# Substitutions in an antibody Fv modelled against a DPANN ferredoxin

The target is a ferredoxin from the DPANN group.

Target sequence: MAKTTVILEKFKCIGCGTCAALCPEFWELEDMKAKLKGSKLKNTSEGEIETLEKDLNKDQLKCNHDCEQNCPVACIQVK

Starting Fv, with heavy chain (HC) and light chain (LC) each numbered sequentially: VH: QVQLQQSGAELARPGASVKLSCKASGYTSTIGRLSWVKQRTGQGLEWIGENIPLTGFTYHNEKFRGKATLTADKSSSTAYVQLSSLTSEDSAVYFCARGNSTRGYEYWGQGTLVTVSA VL: DVLMTQTPLSLPVSLGDQASISCRSSQSLLNFDGTNLLEWYLQKPGQSPKLLIYKASNRASGVPDRFSGSGSGTDFTLKISRVEAEDLGVYYCFQSAHEPKTFGGGTKLEIK

The predicted pose of the binder on its target:
Amino acid sequence: MAKTTVILEKFKCIGCGTCAALCPEFWELEDMKAKLKGSKLKNTSEGEIETLEKDLNKDQLKCNHDCEQNCPVACIQVK
Amino acid sequence: QVQLQQSGAELARPGASVKLSCKASGYTSTIGRLSWVKQRTGQGLEWIGENIPLTGFTYHNEKFRGKATLTADKSSSTAYVQLSSLTSEDSAVYFCARGNSTRGYEYWGQGTLVTVSA
Amino acid sequence: DVLMTQTPLSLPVSLGDQASISCRSSQSLLNFDGTNLLEWYLQKPGQSPKLLIYKASNRASGVPDRFSGSGSGTDFTLKISRVEAEDLGVYYCFQSAHEPKTFGGGTKLEIK
């Protein structure tokens, strides 16, 4: 069981590029939307989400939390 | 500890423009994402928009498109809102606040009063 | 725009009373991770707003435990278990789940 889950609510993303700038190991900007590298795509009634379950080291966890805190539309969650 | 210090009160005539500033301070503090909030005298709060200096991205309430222009200067840790084509409806206190998507607006400037009168 | 409706508009109380303020949103404020993007702010006269509660139920740093937030989706409540004089002012709920971000109309807490 993975220790950390990273979630992107892709349908909320406005394409600001912040996550790709802060955490390029995990995030890129594709077609004016954030993309979570290595994620599984799931369709929900509200739209597309992407999830990644992975053991993250201290630095990887920090950069993903930076993305969570700095996403202007709160479309990134780190659990 | 972050502090947000806003520029002083503005008195302007209809049709003019004013540019308000919000400086983030606290050693090693980055400006971060800054939002702007309008409050007319005796009335509620209205979210204007936000600037993201890291990427240069801005977004705002469509109601303020063309009225408010949000910019920032990373080197001075200062955010700006320029209000154009002023009318009496623009008379208000304007607050800046630092955004954090997991914690909300923990840091607020003291507000800048803008008065528009003929 | 998401409409945030607060009730009551004005809430007169005696010191030591419990106070309860309602906020209802026109759309769900629930994120995928199960958290609600709903905040409560207090603005005292002549001051900037101050964050009290984030994610519907978490107290911000330095906020006394007599403040509590509850609710989910579209229906939220702020409670003050024992009102003190320093609690007087206007309370605003705020949603950041939908753009543009919107405040409620405010609830003035005042002494009878």
């Amino acid at each position: 069981m993975a220790k950390t889950t990273v979630i992107l609510e892709k349908f909320k993303c406005i394409g600001c590029g912040t996550c790709a700038a802060l955490c390029p190991e995990f995030w890129e900007l594709e077609d004016m939307k954030a993309k979570l590298k290595g994620s599984k795509l799931k369709n929900t009634s509200e739209g597309e989400i992407e999830t990644l379950e992975k053991d993250l080291n201290k630095d990887q966890l920090k950069c993903n939390h930076d993305c969570e805190q700095n996403c202007p539309v709160a479309c990134i969650q780190v659990k | 500890q972050v502090q947000l210090q806003q520029s002083g009160a503005e008195l302007a005539r209809p049709g003019a423009s004013v540019k308000l500033s919000c400086k983030a301070s606290g050693y090693t503090s980055t400006i971060g994402r800054l939002s702007w909030v309008k409050q007319r005298t005796g009335q509620g709060l209205e979210w204007i928009g936000e600037n993201i200096p890291l990427t240069g991205f801005t977004y705002h309430n469509e109601k303020f498109r063309g009225k408010a222009t949000l910019t920032a200067d990373k080197s001075s840790s200062t955010a700006y809102v320029q209000l154009s084509s002023l009318t009496s409806e623009d008379s208000a206190v304007y607050f800046c606040a630092r955004g954090n998507s997991t914690r909300g607006y923990e840091y607020w400037g003291q507000g800048t009063l803008v008065t528009v009168s003929a | 725009d998401v409409l945030m409706t607060q009730t009551p508009l004005s809430l007169p109380v005696s010191l030591g009373d419990q106070a309860s303020i309602s906020c209802r949103s026109s759309q769900s404020l629930l994120n995928f991770d199960g958290t609600n993007l709903l905040e409560w702010y207090l603005q005292k006269p002549g001051q900037s707003p101050k964050l009290l509660i984030y994610k519907a139920s978490n107290r911000a740093s330095g906020v006394p435990d007599r403040f509590s937030g509850s609710g989910s989706g579209t229906d939220f409540t702020l409670k003050i278990s024992r009102v003190e004089a320093e609690d007087l002012g206007v309370y605003y709920c705020f949603q950041s789940a939908h753009e543009p971000k919107t405040f409620g109309g405010g609830t003035k807490l005042e002494i009878k």

All structures and binding outcomes are computed, and none was measured experimentally.

## Trial 1: LC threonine 35 to aspartate

LC Thr35, in CDR-L1, has no steady contact with the target. With aspartate in its place, the design is predicted to bind better than the starting Fv and becomes the reference, the best design so far.

LC Asp35 makes no steady contact either, but its neighbours change partners. LC Asp33 gains a salt bridge with target Lys79, while LC Asn31 loses hydrogen bonds to target Lys12 and the Ala74 backbone. The benefit is probably indirect, perhaps through a shift in the loop.

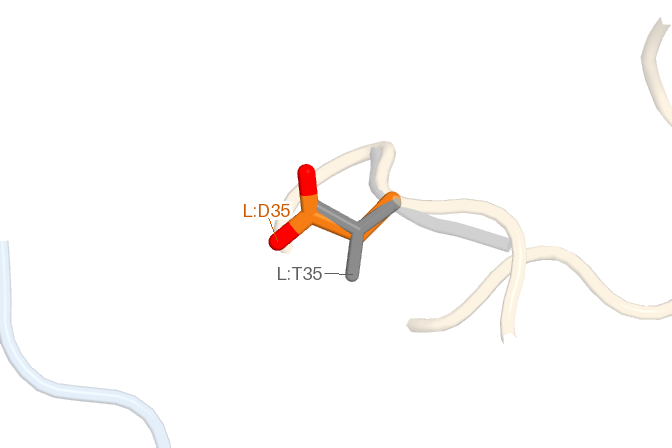
LC threonine 35 to aspartate, with the old side chain gray and the new one orange; target residues, blue in the close-ups, are too distant to appear here. Only one of the repeated predictions is pictured each time, with dashes for its possible hydrogen bonds; only those that persist from model to model count as bonds in the text.

## Trial 2: HC serine 101 to threonine

HC Ser101, in CDR-H3, hydrogen-bonds to the backbone of target Gln69 and Cys71 and rests against Gln69 and Ala74. Predicted binding is weaker with threonine, so serine stays.

Threonine keeps the same contacts, which therefore do not explain the loss. Its extra methyl group may be awkward so close to the target's main chain.

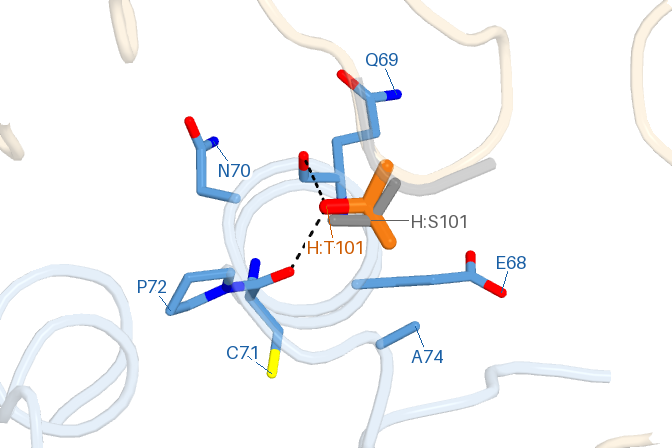
HC serine 101 to threonine, beside target Gln69, Cys71 and Ala74.

## Trial 3: LC alanine 97 to arginine

LC Ala97, in CDR-L3, only grazes target Lys12. On substitution to arginine, predicted affinity increases, and this design becomes the reference.

LC Arg97 forms salt bridges with target Glu9 and Glu46 and a backbone hydrogen bond with Lys12. The long, cationic side chain reaches acidic groups that alanine cannot, which appears to outweigh the nearby positive charge of Lys12.

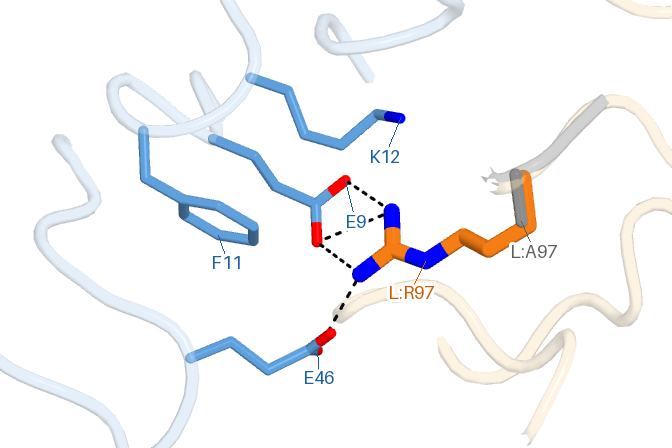
LC alanine 97 to arginine, with target Glu9, Phe11, Lys12 and Glu46.

## Trial 4: HC isoleucine 52 to leucine, LC asparagine 31 to threonine, LC glutamate 99 to arginine

HC Ile52, in CDR-H2, lies against target Cys16 and Pro72. LC Asn31 touches target Gln77, and LC Glu99, in CDR-L3, touches Val73. The triple variant is far inferior by the score and is discarded.

HC Leu52 keeps the same partners, LC Thr31 makes only faint contacts, and LC Arg99 meets target Ile14 instead of Val73. LC Asp33 gains contact with target Ile7, but LC Arg97 loses its salt bridge with Glu46. A second arginine in CDR-L3 may disturb the first, although no substitution is tested alone.

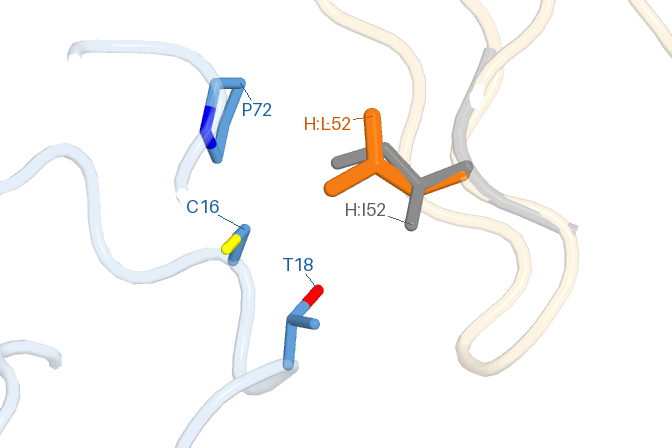
HC isoleucine 52 to leucine, near target Cys16, Thr18 and Pro72.

## Trial 5: HC arginine 33 to proline

HC Arg33, in CDR-H1, lies against target Asn70 and Pro72. The proline variant is predicted to bind far worse, leaving the reference unchanged.

Proline retains only a slight contact with Asn70. HC Thr55 also loses its hydrogen bond to the target Cys16 backbone, and HC Ser101 no longer rests against Gln69. Proline lacks arginine's reach and constrains the backbone, which may explain why the effect spreads to other loops.

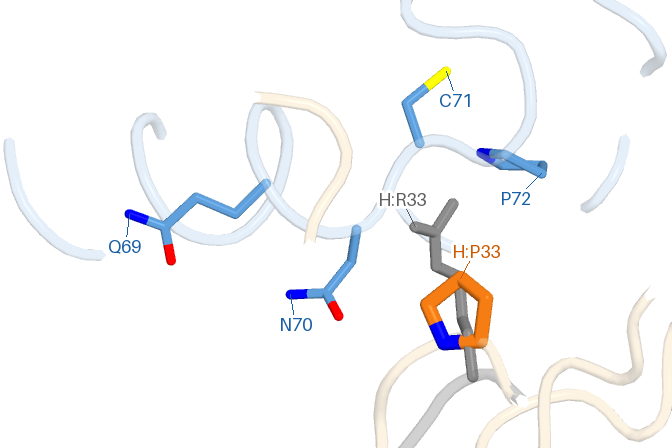
HC arginine 33 to proline, facing target Gln69 through Pro72.

## Trial 6: HC threonine 55 to valine, LC asparagine 31 to threonine, LC glutamate 99 to arginine

HC Thr55, in CDR-H2, hydrogen-bonds to the target Cys16 backbone, while LC Asn31 and LC Glu99 touch target Gln77 and Val73, respectively. Predicted affinity decreases sharply, and the substitutions are dropped.

The variant cannot be placed reliably on the target, so its contacts are unknown. It shares both LC substitutions with trial 4, which casts suspicion on that pair without isolating either.

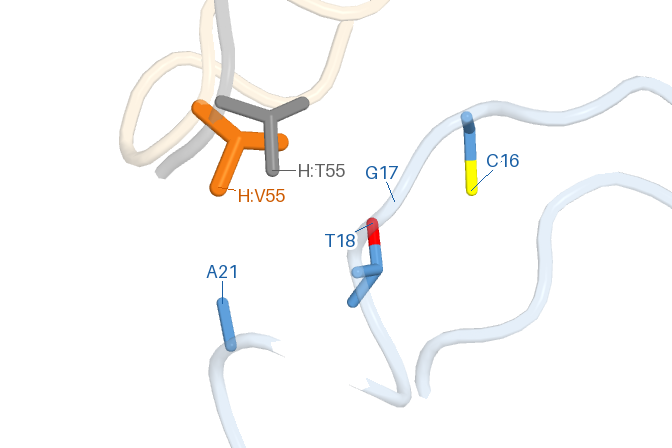
HC threonine 55 to valine, overlaid on the earlier design's pose near target Cys16, Gly17, Thr18 and Ala21.

## Trial 7: LC phenylalanine 32 to leucine, aspartate 33 to serine, arginine 97 to leucine

LC Phe32 covers target Ile7, Glu9, Thr44 and Ile49 and makes a backbone hydrogen bond with Glu9. LC Asp33 touches target Gln77 and pairs with Lys79, while LC Arg97 bridges Glu9 and Glu46. With all three replaced, predicted binding is much weaker, and the reference stands.

LC Leu32 touches only target Glu9 and Ile49, without the hydrogen bond. LC Ser33 hydrogen-bonds to Gln77 but leaves Lys79. LC Leu97 keeps the backbone bond with Lys12 but cannot form salt bridges. Given trial 3, losing the arginine is a likely contributor, though its share is unknown.

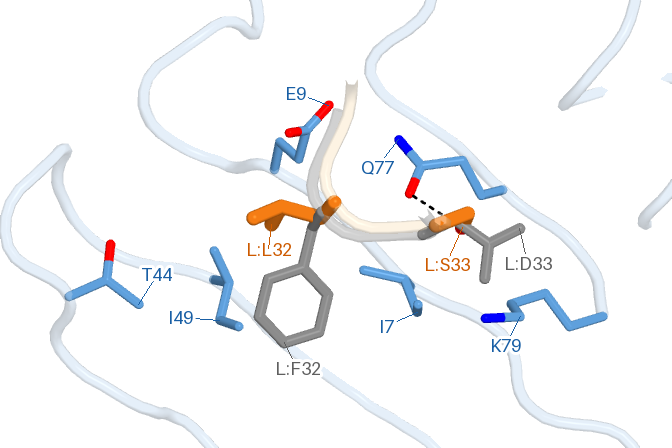
LC phenylalanine 32 to leucine and aspartate 33 to serine, with target Ile7, Glu9, Thr44, Ile49, Gln77 and Lys79.

## Trial 8: HC arginine 33 to asparagine, threonine 55 to tryptophan, serine 101 to tyrosine

HC Arg33 contacts target Asn70 and Pro72, HC Thr55 bonds to the Cys16 backbone, and HC Ser101 bonds to the backbone of Gln69 and Cys71. The combination is predicted to bind much worse and is not retained.

No dependable binding geometry emerges. Large aromatic rings may not fit where small residues approach the target's main chain, and asparagine shortens the reach of HC position 33. These effects cannot be separated.

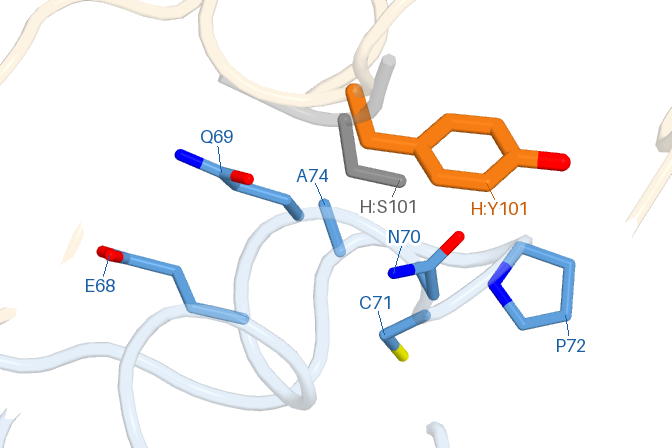
HC serine 101 to tyrosine, with target Glu68 through Pro72 and Ala74.

## Trial 9: HC arginine 33 to proline, HC phenylalanine 57 to lysine, LC phenylalanine 32 to isoleucine

HC Arg33 meets target Asn70 and Pro72, and HC Phe57, in CDR-H2, rests on Ile14 and Cys16. LC Phe32 covers the patch around target Ile7 and Ile49. By the score this variant is far inferior, so the reference is kept.

Its placement is too uncertain to assign contacts. The proline alone causes a large predicted loss in trial 5 and could suffice here, and lysine would bring a charge to a nonpolar surface. Little can be inferred about LC Ile32.

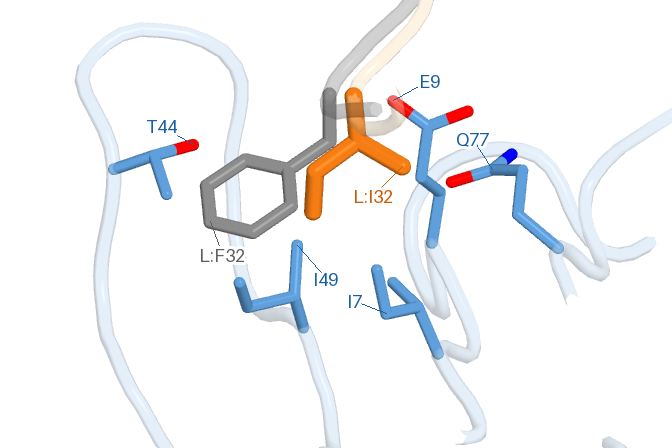
LC phenylalanine 32 to isoleucine, overlaid on the earlier design's pose near target Ile7, Glu9, Thr44 and Ile49.

## Trial 10: HC phenylalanine 57 to isoleucine, HC tyrosine 59 to tryptophan, LC phenylalanine 32 to methionine

HC Phe57 touches target Ile14 and Cys16, and nearby HC Tyr59 touches Ile14 and Val73. LC Phe32 lies over target Ile7, Glu9, Thr44 and Ile49. A large decrease in predicted affinity follows, and none of the substitutions is kept.

HC Ile57 loses target Ile14, while HC Trp59 keeps tyrosine's partners. Contact with target Cys16 passes from HC Ile52 to HC Thr55, which also gains Gly17. LC Met32 leaves target Ile7 and reaches Phe11 and Glu46. A poorer fit around Ile14 and Cys16 is plausible, but the LC change may also contribute.

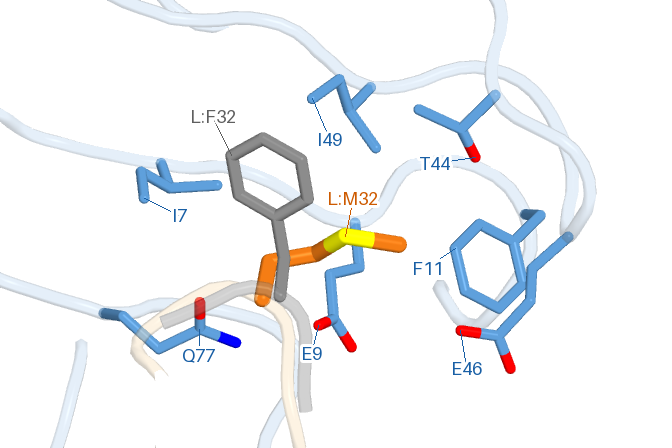
LC phenylalanine 32 to methionine, among target Ile7, Glu9, Phe11, Thr44, Glu46 and Ile49.

## Trial 11: HC serine 101 to threonine, LC asparagine 31 to isoleucine, LC aspartate 33 to asparagine

HC Ser101 bonds to the backbone of target Gln69 and Cys71. LC Asn31 and LC Asp33 both touch target Gln77, and the aspartate pairs with Lys79. Binding is predicted to be far weaker after these substitutions, which are set aside.

HC Thr101 and LC Ile31 preserve the earlier contacts. LC Asn33 exchanges the salt bridge for backbone hydrogen bonds with target Gln77 and Lys79. The threonine is already unfavorable alone, but the contacts do not clearly account for the larger loss.

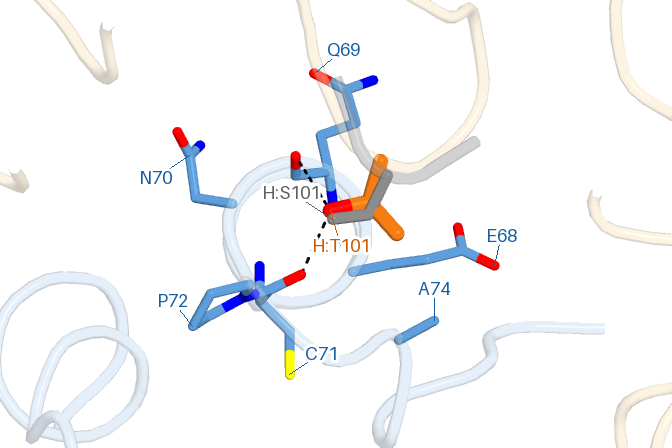
HC serine 101 to threonine, shown with target Gln69, Cys71 and Ala74.

## Trial 12: HC threonine 55 to valine, LC phenylalanine 32 to isoleucine, LC aspartate 33 to alanine

HC Thr55 hydrogen-bonds to the target Cys16 backbone. LC Phe32 covers target Ile7, Glu9, Thr44 and Ile49, and LC Asp33 touches Gln77 and forms the Lys79 salt bridge. This design is superior by the score and becomes the reference, carrying all three substitutions forward.

HC Val55 gives up the hydrogen bond and lightly brushes target Cys16, Gly17, Thr18 and Ala21. LC Ile32 loses Thr44 but keeps the other contacts, including the backbone bond with Glu9. LC Ala33 sits against target Gln77 and Lys79, with a backbone hydrogen bond to the latter.

Smaller nonpolar residues may let CDR-L1 settle against these target strands at a lower cost in shed water, though no single substitution can be credited. The valine and isoleucine also occur in trials 6 and 9, suggesting that the accompanying substitutions drive those losses.

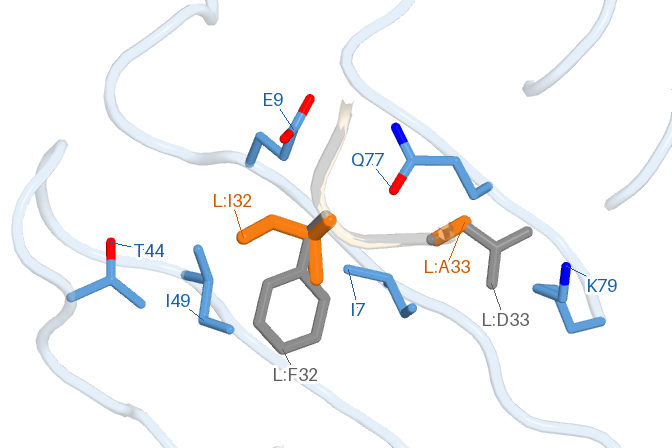
LC phenylalanine 32 to isoleucine and aspartate 33 to alanine, with target Ile7, Glu9, Thr44, Ile49, Gln77 and Lys79.

## Trial 13: HC tyrosine 59 to phenylalanine

In the new reference, HC Tyr59 touches target Ile14, Pro72 and Val73 and hydrogen-bonds to the Pro72 backbone. Predicted binding is essentially unchanged with phenylalanine, and tyrosine is retained.

The ring still meets Ile14 and Pro72, but the hydrogen bond and Val73 contact disappear, while LC Arg97 gains contact with target Lys12. The hydroxyl apparently contributes little net benefit.

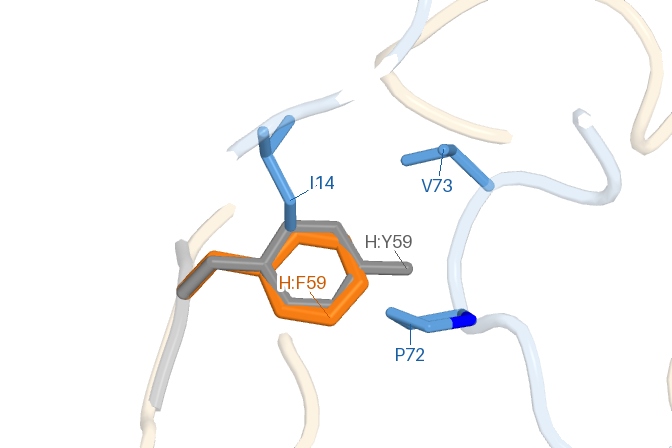
HC tyrosine 59 to phenylalanine, beside target Ile14, Pro72 and Val73.

## Trial 14: HC arginine 33 to proline

HC Arg33 now hydrogen-bonds to the backbone of target Gln69 and Asn70 and lies against Asn70. Proline is predicted to bind worse, so arginine remains.

HC Pro33 makes only marginal contact with Asn70, and HC Ser101 loses a hydrogen bond to the target Gln69 backbone. As in trial 5, arginine seems both to engage the target and to support the neighbouring CDR-H3.

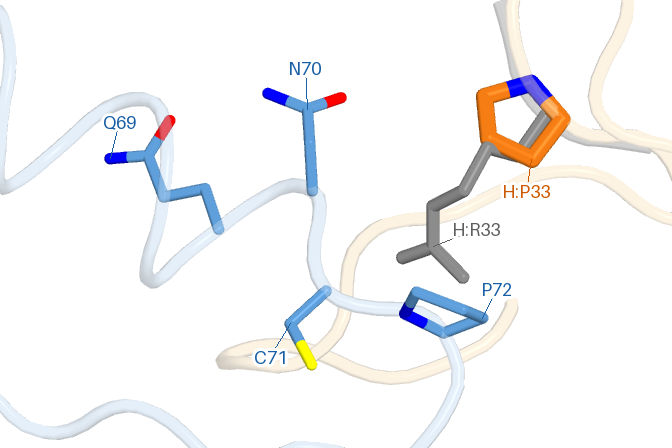
HC arginine 33 to proline, opposite target Gln69, Asn70, Cys71 and Pro72.

## Trial 15: HC tyrosine 59 to leucine

HC Tyr59 contacts target Ile14, Val73 and Pro72, bonding to the proline's backbone. With leucine, predicted affinity stays about level, and the reference does not change.

HC Leu59 touches only Pro72. HC Ile52 loses target Cys16, and LC Arg97 again gains contact with Lys12. An aromatic ring thus appears dispensable here, although the contacts do not explain why these losses cost so little.

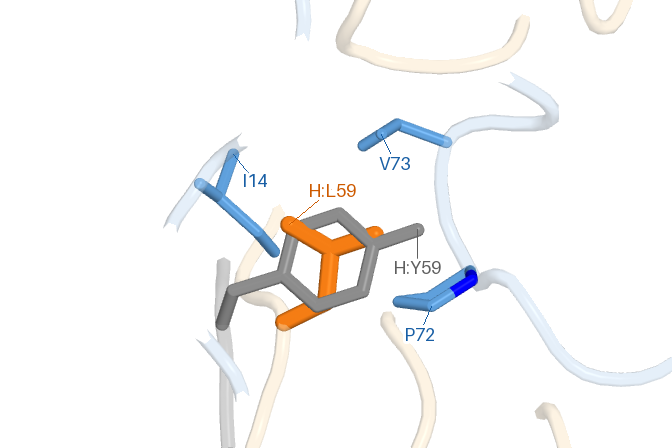
HC tyrosine 59 to leucine, beside target Ile14, Pro72 and Val73.

## The final design and what the target favors

The best design is that of trial 12, which is predicted to bind far better than the starting Fv and has a confidently modelled interface. It carries HC threonine 55 to valine, together with LC phenylalanine 32 to isoleucine, aspartate 33 to alanine, threonine 35 to aspartate and alanine 97 to arginine.

Final sequence: VH: QVQLQQSGAELARPGASVKLSCKASGYTSTIGRLSWVKQRTGQGLEWIGENIPLVGFTYHNEKFRGKATLTADKSSSTAYVQLSSLTSEDSAVYFCARGNSTRGYEYWGQGTLVTVSA VL: DVLMTQTPLSLPVSLGDQASISCRSSQSLLNIAGDNLLEWYLQKPGQSPKLLIYKASNRASGVPDRFSGSGSGTDFTLKISRVEAEDLGVYYCFQSRHEPKTFGGGTKLEIK

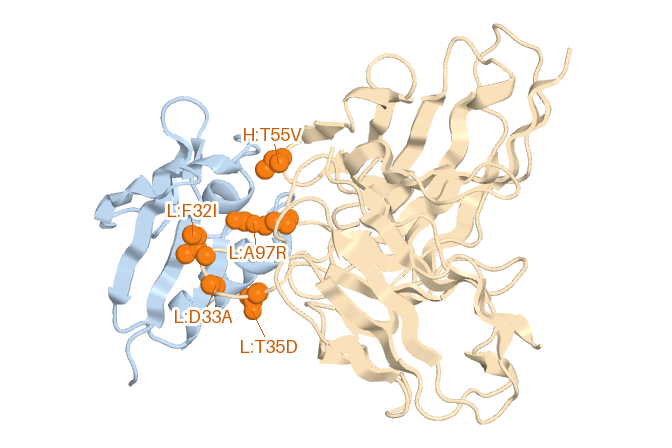
The final complex, with the target pale blue, the binder pale orange and the side chains that differ from the start as orange spheres.

On the LC, the predictions favor a long, positive side chain at position 97, where arginine reaches target Glu9 and Glu46, and aspartate at 35, which seems to act indirectly. They also favor LC Ile32 against target Ile7 and Ile49 with LC Ala33 beside Gln77 and Lys79, at least in combination with HC Val55. The Lys79 salt bridge is not required in that setting.

On the HC, the predictions favor arginine at 33 and a small serine at 101, both bonding to the target backbone between Gln69 and Cys71. Nonpolar HC Ile52 and Phe57 cover target Ile14, Cys16 and Pro72, while HC position 59 accepts tyrosine, phenylalanine or leucine about equally.

The clearest substitutions to avoid are proline at HC 33 and threonine at HC 101. Replacing HC Ile52, HC Phe57, LC Asn31 or LC Glu99 also accompanies large predicted losses, but only in combinations, so the case for preserving each is less certain.